The target is a SnoaL-like domain protein from Congregibacter. Its site is a mostly helical surface, bordered by strand and loop residues, that mixes acidic and aromatic side chains.

Target sequence: MMRATVFGLCLQLVSVTAFGACPDDSVAARYLRAIETMNWSQMEALLADDASYSDPTMTYFDREPIQLVGSANIVDFWRSGAEESGTNKISYTTTGCFETAGYFLVNLDIDVRVAGTYWNVNKDWISLPGKVVSIVRVTDGRVSEHHDYVEYSAADSTVKQLQKQYGALKK

The binder is a 116-residue nanobody (VHH), starting from: QVQLQESGGGLVQAGGSLRLSCVASGRTYFLGDMVWFRQAPGKERKFVAAIGASTIKYAESVKGRFTISRDNAKNTVHLQMNSLKPEDTAVYYCHSEGIISGREYWGKGTQVTVSS

The two are predicted to dock like this:
Amino acid sequence: MMRATVFGLCLQLVSVTAFGACPDDSVAARYLRAIETMNWSQMEALLADDASYSDPTMTYFDREPIQLVGSANIVDFWRSGAEESGTNKISYTTTGCFETAGYFLVNLDIDVRVAGTYWNVNKDWISLPGKVVSIVRVTDGRVSEHHDYVEYSAADSTVKQLQKQYGALKK
Amino acid sequence: QVQLQESGGGLVQAGGSLRLSCVASGRTYFLGDMVWFRQAPGKERKFVAAIGASTIKYAESVKGRFTISRDNAKNTVHLQMNSLKPEDTAVYYCHSEGIISGREYWGKGTQVTVSS
């Protein structure tokens, strides 16, 4: 019985669950929630003043990668991107998160509700699903780095499908 | 709001050179390719040259004579025009589109006049 008990404890594996959401009280989780809710003042409050942002996957559109420094510049980029795209809702679903050395590596399924006319689709509102990998570094209780890798091809494919379904506004 | 502003136009002799500049100002994060068009009096606007992150394109009529370049630090695109001909006489326009919305942005244009 004692040998079986010790053997049972040694073989008792903790079930490895899939990596879930980031801890709800983490700075990274609060920062991503600020973006999701389009709370630009809270987003800026959580960024370090000299924080950096990048999105090298914007080369999908045959342009230079985005590289920004400064909390105000980062927020201006995100706010103006929401305006440019006609976005009125961002939904994040965290499908994985782990932390190492202050870096939070986050897998996101996203859905963005946008004005169809902004995307040349003859429908008032459309949903653009996609995937994002976000890397958020936290230093001294603030976000010091934010790097996005965005599945822009998914948005492009969805828009083309919706144009076929609802009609385009210009050729 | 994005604004495009051209400069560097003027009067030049055939065979001469001009350098046009287009400065983008405002929220330029979402601009696509920067494109030069030109419009002669009574003609439709025609493509001249375009520059993206990895691509450069020229109209056949200007290949070897015109060079497009970009200075990203200054949000500026240049069109170096060499071996100018009277048929290059036009108003030259800087153009871009929003990569997300497809919204078009046009400069006011700069006149290039090539005398024989």

Numbering runs sequentially along each chain and follows no antibody scheme. All structures are computer models, and every effect on binding is predicted from them rather than measured. Each variant is compared with the parent sequence, the best design up to that point.

## Variant 1

Problem: What does F30W/S54R, in CDR1 and CDR2, do to the starting design?

Solution: F30W/S54R is far more likely to bind, by the model, and becomes the parent sequence. The starting design cannot be placed reliably on the target. Now Trp30 lies against target Met58, Phe77, Ser80, Gly81 and Glu84 and hydrogen-bonds to Ser80, while the Arg54 backbone bonds to target Asp62. A large indole plausibly anchors this partly nonpolar patch, but neither mutation is tested alone.

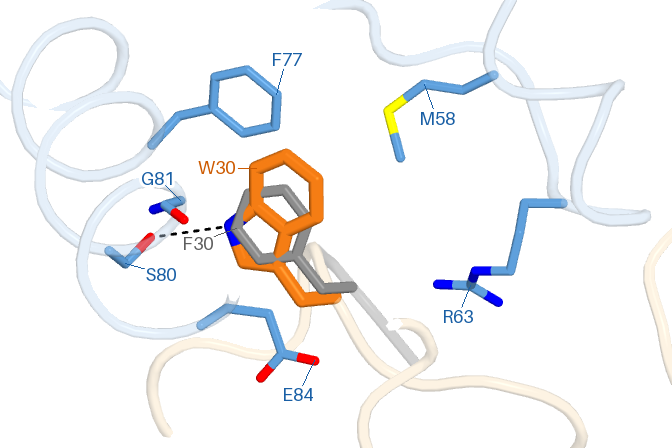
F30W near target Met58, Phe77 and Ser80, with the old side chain gray, the new one orange and target residues blue. Here and below, any dashes link polar atoms that lie close in one sampled model; the discussion ignores those that don't recur across predictions.

## Variant 2

Problem: How does A53L, a larger aliphatic side chain in CDR2, fare?

Solution: A53L is expected to be a stronger binder and is carried forward. Ala53 already touches the target loop of Asp62, Arg63 and Glu64, pairing backbones with Asp62. Leucine keeps this, reaches target Thr59 and adds a hydrogen bond from its backbone to Asp62, suggesting a snugger fit.

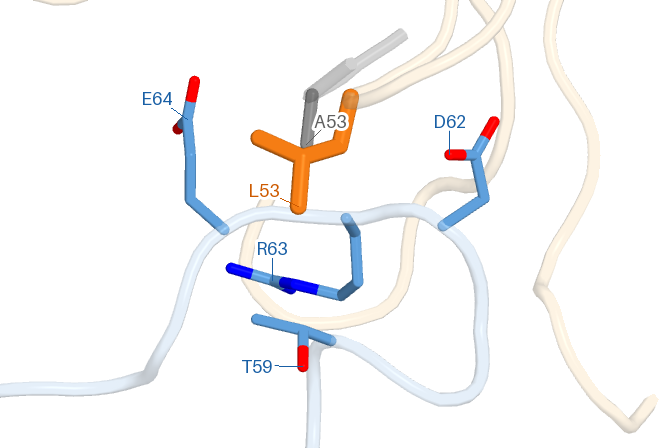
A53L beside target Thr59, Asp62, Arg63 and Glu64.

## Variant 3

Problem: What follows from L53P/R54L in CDR2?

Solution: The model makes L53P/R54L far less likely to bind. Pro53 only grazes target Asp62, and Leu54 loses arginine's salt bridge to it and hydrogen bond to target Thr59. Binder Tyr29 and Thr55 also lose hydrogen bonds. Proline has no backbone NH to donate, which may undo the loop pairing, though either mutation could be responsible.

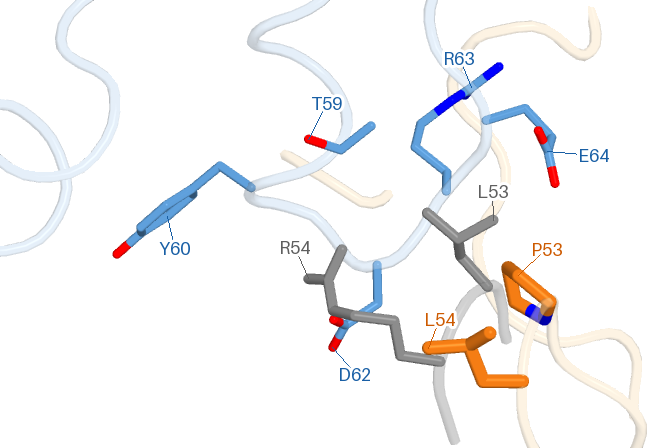
L53P/R54L with target Thr59, Asp62, Arg63 and Glu64.

## Variant 4

Problem: S101N exchanges small polar residues in CDR3. What happens?

Solution: A much weaker binder is expected from S101N. Ser101 hydrogen-bonds to target Glu84 through both backbone and side chain and touches target Tyr118. With asparagine, the model finds no dependable binding arrangement, so there are no new contacts to explain the loss.

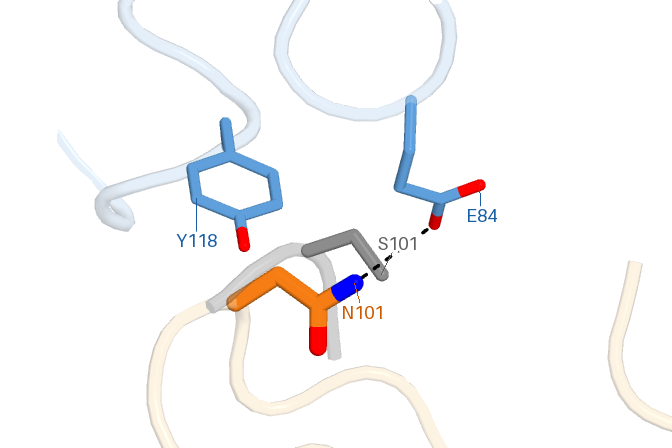
S101N with target Glu84 and Tyr118.

## Variant 5

Problem: What is the effect of D33P in CDR1?

Solution: D33P is more likely to bind, by the model, and joins the parent sequence. Asp33 holds a negative charge near target Asp62, whereas proline rests against that residue uncharged. Binder Thr55 gains contact there too. Relief of repulsion probably outweighs the loss of binder Arg54's salt bridge to Asp62.

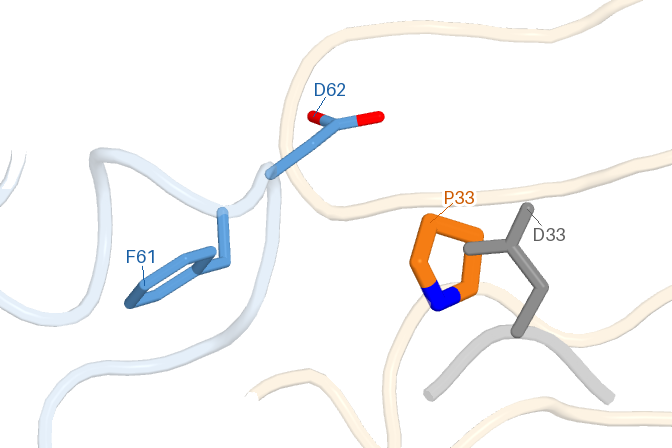
D33P beside target Phe61 and Asp62.

## Variant 6

Problem: How does R103N, removing a CDR3 charge, compare?

Solution: R103N is about as likely to bind as the parent sequence, by the model, and is not kept. Arg103 only brushes target Glu84, while asparagine hydrogen-bonds to it. Binder Ile100 trades target Trp119 for Gly81, so small gains and losses may cancel.

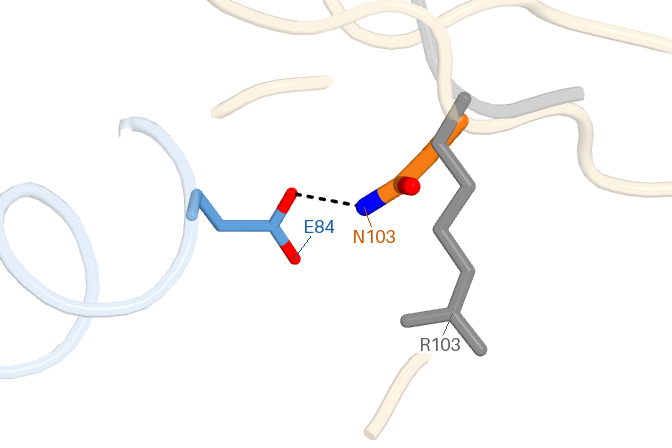
R103N next to target Glu84.

## Variant 7

Problem: G98A adds a methyl group in CDR3. What results?

Solution: Expected binding is essentially unchanged by G98A, and the parent sequence stays. Alanine settles against target Glu84, which glycine scarcely reaches. Binder Arg54 and Ile100 gain contact with target Asp62 and Gly81, respectively, apparently adding little.

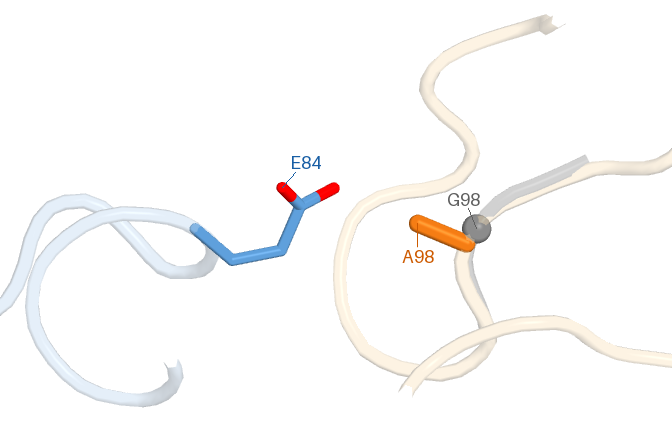
G98A next to target Glu84.

## Variant 8

Problem: What does T55Y/I100V, spanning CDR2 and CDR3, do?

Solution: T55Y/I100V is expected to be a far weaker binder. Tyr55 still touches target Asp62 but lacks threonine's hydrogen bond to it. Val100 keeps isoleucine's contacts with target Ser85 and Trp119 and adds Glu84. The missing bond makes position 55 the likelier cause, although the mutations are not separated.

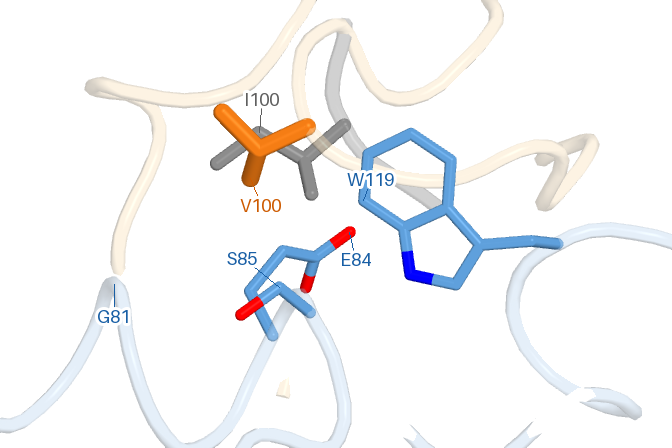
I100V among target Glu84, Ser85 and Trp119.

## Variant 9

Problem: How does I100N, a polar replacement in CDR3, fare?

Solution: By the model, I100N leaves the likelihood of binding about level, and isoleucine stays. Asparagine gives up target Ser85 and Trp119 but touches Glu84 and hydrogen-bonds to the Gly81 backbone. Binder Gly102 pairs backbones with target Tyr118, and binder Arg103 forms a salt bridge with Glu84. Polar contacts seem to compensate for lost packing.

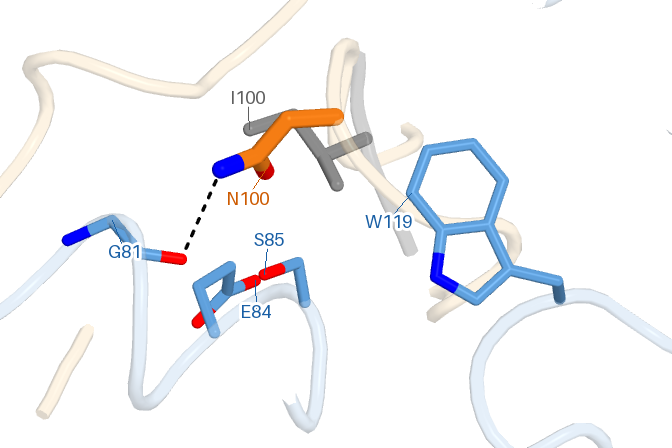
I100N among target Gly81, Glu84, Ser85 and Trp119.

## Variant 10

Problem: R27N/L53R removes an arginine from CDR1 and adds one to CDR2. What is the outcome?

Solution: R27N/L53R is less likely to bind, by the model. Asn27 hydrogen-bonds to target Ser80 but loses arginine's salt bridge to target Asp76, and binder Tyr29 loses its bond to Asp76 too. Arg53 keeps the loop contacts and adds a salt bridge to target Glu64. The losses at Asp76 may dominate, though neither mutation is isolated.

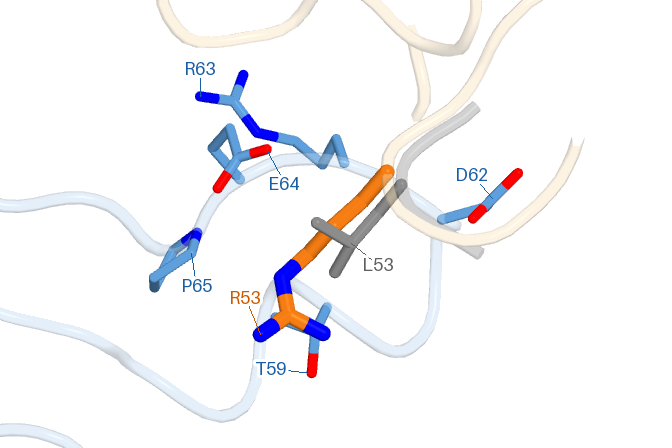
L53R beside target Thr59, Asp62, Arg63 and Glu64.

## Variant 11

Problem: What about R27Q/L53M, with uncharged residues at both positions?

Solution: R27Q/L53M gives an expected weaker binder. Gln27 touches target Asp76 and Ser80, replacing the Asp76 salt bridge with a hydrogen bond. Met53 preserves leucine's backbone bonds to target Asp62. Both variants lacking Arg27 fall behind, which suggests its charge helps, but both also replace Leu53.

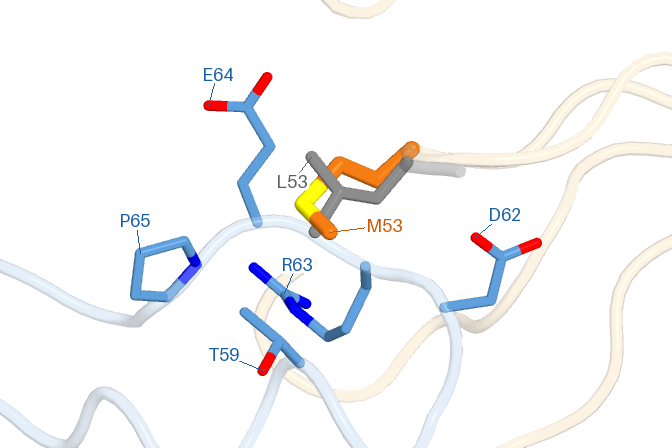
L53M beside target Thr59, Asp62, Arg63 and Glu64.

## Variant 12

Problem: I99L moves a side-chain branch in CDR3. What follows?

Solution: The model rates I99L less likely to bind. Either isomer contacts target Phe61 and Arg63, but binder Leu31 loses its backbone bond to Arg63, and binder Pro33 its contact with target Asp62. Isoleucine's shape may help seat CDR1.

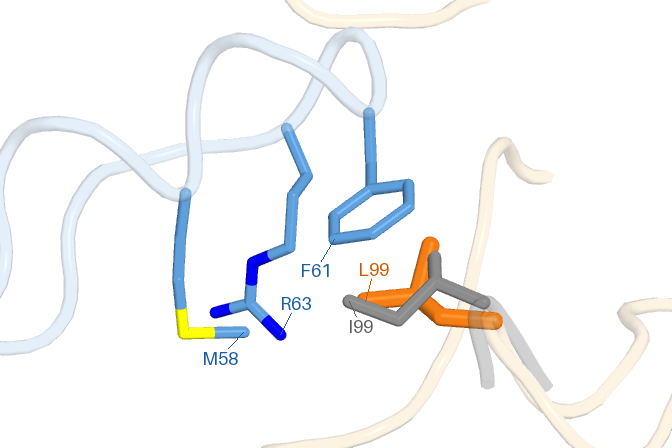
I99L with target Met58, Phe61 and Arg63.

## Variant 13

Problem: How does L53W, an aromatic replacement in CDR2, compare?

Solution: L53W is expected to bind more weakly. Tryptophan keeps leucine's contacts and extends to target Glu64 and Pro65, while the binder's framework Asn72 loses touch with Glu64. The ring may be too bulky here, despite covering more surface.

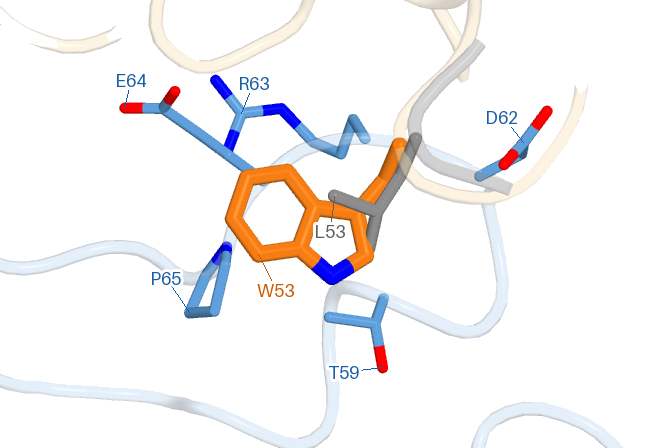
L53W beside target Asp62, Arg63, Glu64 and Pro65.

## Variant 14

Problem: What does S101K, adding a positive charge to CDR3, do?

Solution: S101K makes no appreciable difference to predicted binding and is not adopted. Lysine exchanges serine's hydrogen bond to target Glu84 for contact with target Trp119. Binder Arg103 forms a salt bridge with Glu84, perhaps filling in for serine.

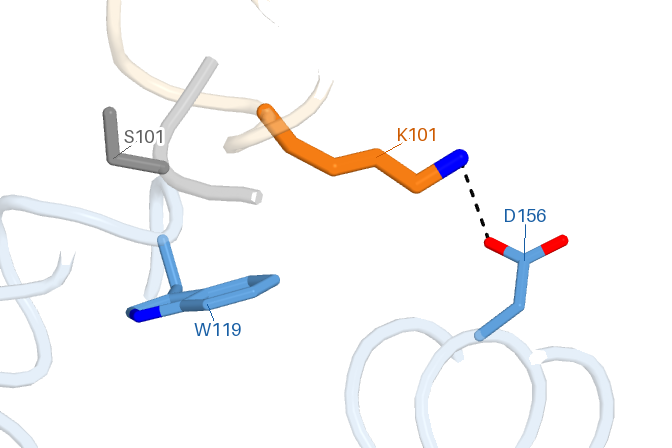
S101K near target Trp119 and Asp156, with the old binder laid onto the new pose.

## Variant 15

Problem: What results from L31K/E104D, in CDR1 and CDR3?

Solution: L31K/E104D is far less likely to bind, by the model. The backbone bond at binder position 31 moves from target Arg63 to Glu64, and Asp104 forms a salt bridge with target Lys170, where glutamate has no lasting contact. The nanobody shifts, and its Tyr29 loses contacts with target Arg63, Ile66 and Asp76. That displacement probably matters most, but cannot be assigned to either mutation.

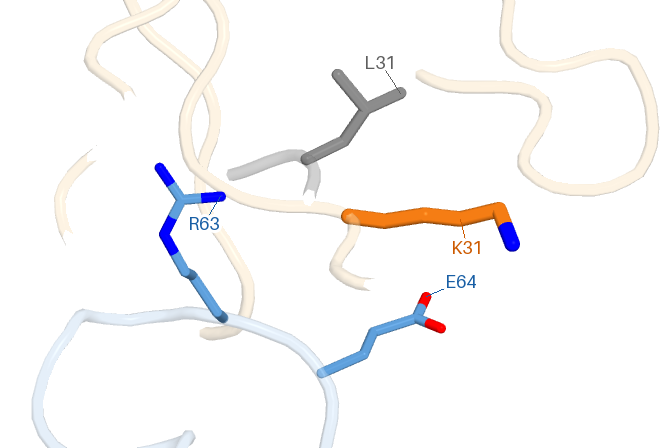
L31K beside target Arg63 and Glu64.

## Variant 16

Problem: How does L53A behave in the current parent sequence?

Solution: A weaker binder is expected with L53A. Alanine retains the backbone bonds to target Asp62 but no longer sits against that residue or Thr59. As in variant 2, leucine's side chain appears to contribute beyond the backbone pairing.

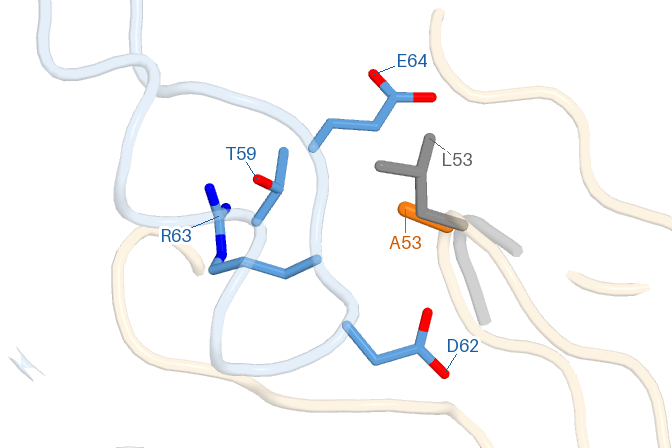
L53A beside target Thr59, Asp62, Arg63 and Glu64.

## Variant 17

Problem: What is the effect of S101L, a nonpolar replacement in CDR3?

Solution: S101L is expected to bind about equally well, so serine stays. Leucine leaves target Glu84 for Trp119 and Val159. Binder Ile99 reaches target Met58, and binder Arg103 again pairs with Glu84. Serine's hydrogen bond thus seems replaceable, leaving the S101N result, on an earlier parent sequence, unexplained.

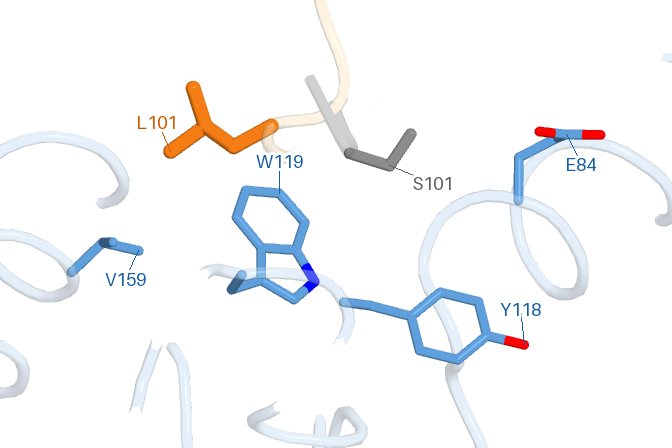
S101L among target Glu84, Tyr118, Trp119 and Val159.

## Variant 18

Problem: What does G98I/I100P in CDR3 do?

Solution: G98I/I100P is more likely to bind, by the model, and is kept. Ile98 leans on target Glu84, which glycine hardly meets. Pro100 retains target Trp119 and trades Ser85 for Phe61. Binder Trp30 gains a hydrogen bond to the target Phe77 backbone, binder Ile99 reaches target Met58, and binder Ser101 swaps its Glu84 bond for contact with Trp119. A stiffer loop may suit this aromatic surface, though neither mutation can take the credit alone.

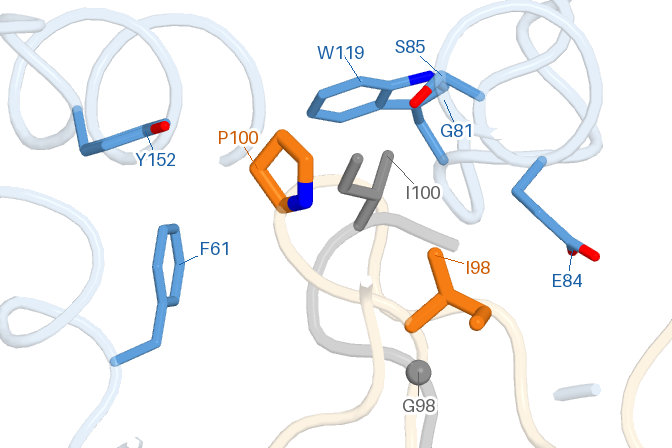
G98I/I100P among target Phe61, Glu84, Ser85 and Trp119.

## The resulting design

The best design carries F30W/D33P/A53L/S54R/G98I/I100P. It is far more likely to bind than the start, by the model, and its interface is predicted with confidence.

Final sequence: QVQLQESGGGLVQAGGSLRLSCVASGRTYWLGPMVWFRQAPGKERKFVAAIGLRTIKYAESVKGRFTISRDNAKNTVHLQMNSLKPEDTAVYYCHSEIIPSGREYWGKGTQVTVSS

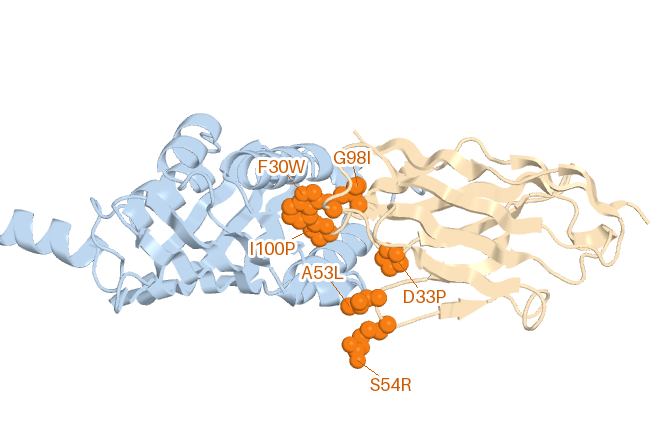
The whole final complex, with the target pale blue, the binder pale orange and side chains that differ from the start as orange spheres.

In CDR1, the predictions favor a large aromatic residue, Trp30, against target Met58 and Phe77, although it is only tested alongside Arg54. Target Asp76 appears best served by positive Arg27 and hydrogen-bonding Tyr29. Near target Asp62, uncharged proline at binder position 33 is preferred to aspartate.

In CDR2, they favor backbone hydrogen bonds from positions 53 and 54 to target Asp62, probably supported by the small hydroxyl-bearing Thr55. Position 53 suits a medium aliphatic side chain, with leucine ahead of both alanine and tryptophan.

In CDR3, they favor the nonpolar run of Ile98, Ile99 and Pro100 across target Glu84, Met58, Phe61 and Trp119. Binder positions 100 and 103 tolerate asparagine, and 101 tolerates lysine or leucine.

The predictions argue against asparagine at binder position 101, leucine at 99, and paired mutations that break hydrogen bonds to target Asp62, remove the salt bridge to target Asp76 or dislodge binder Tyr29, even when a new salt bridge forms elsewhere.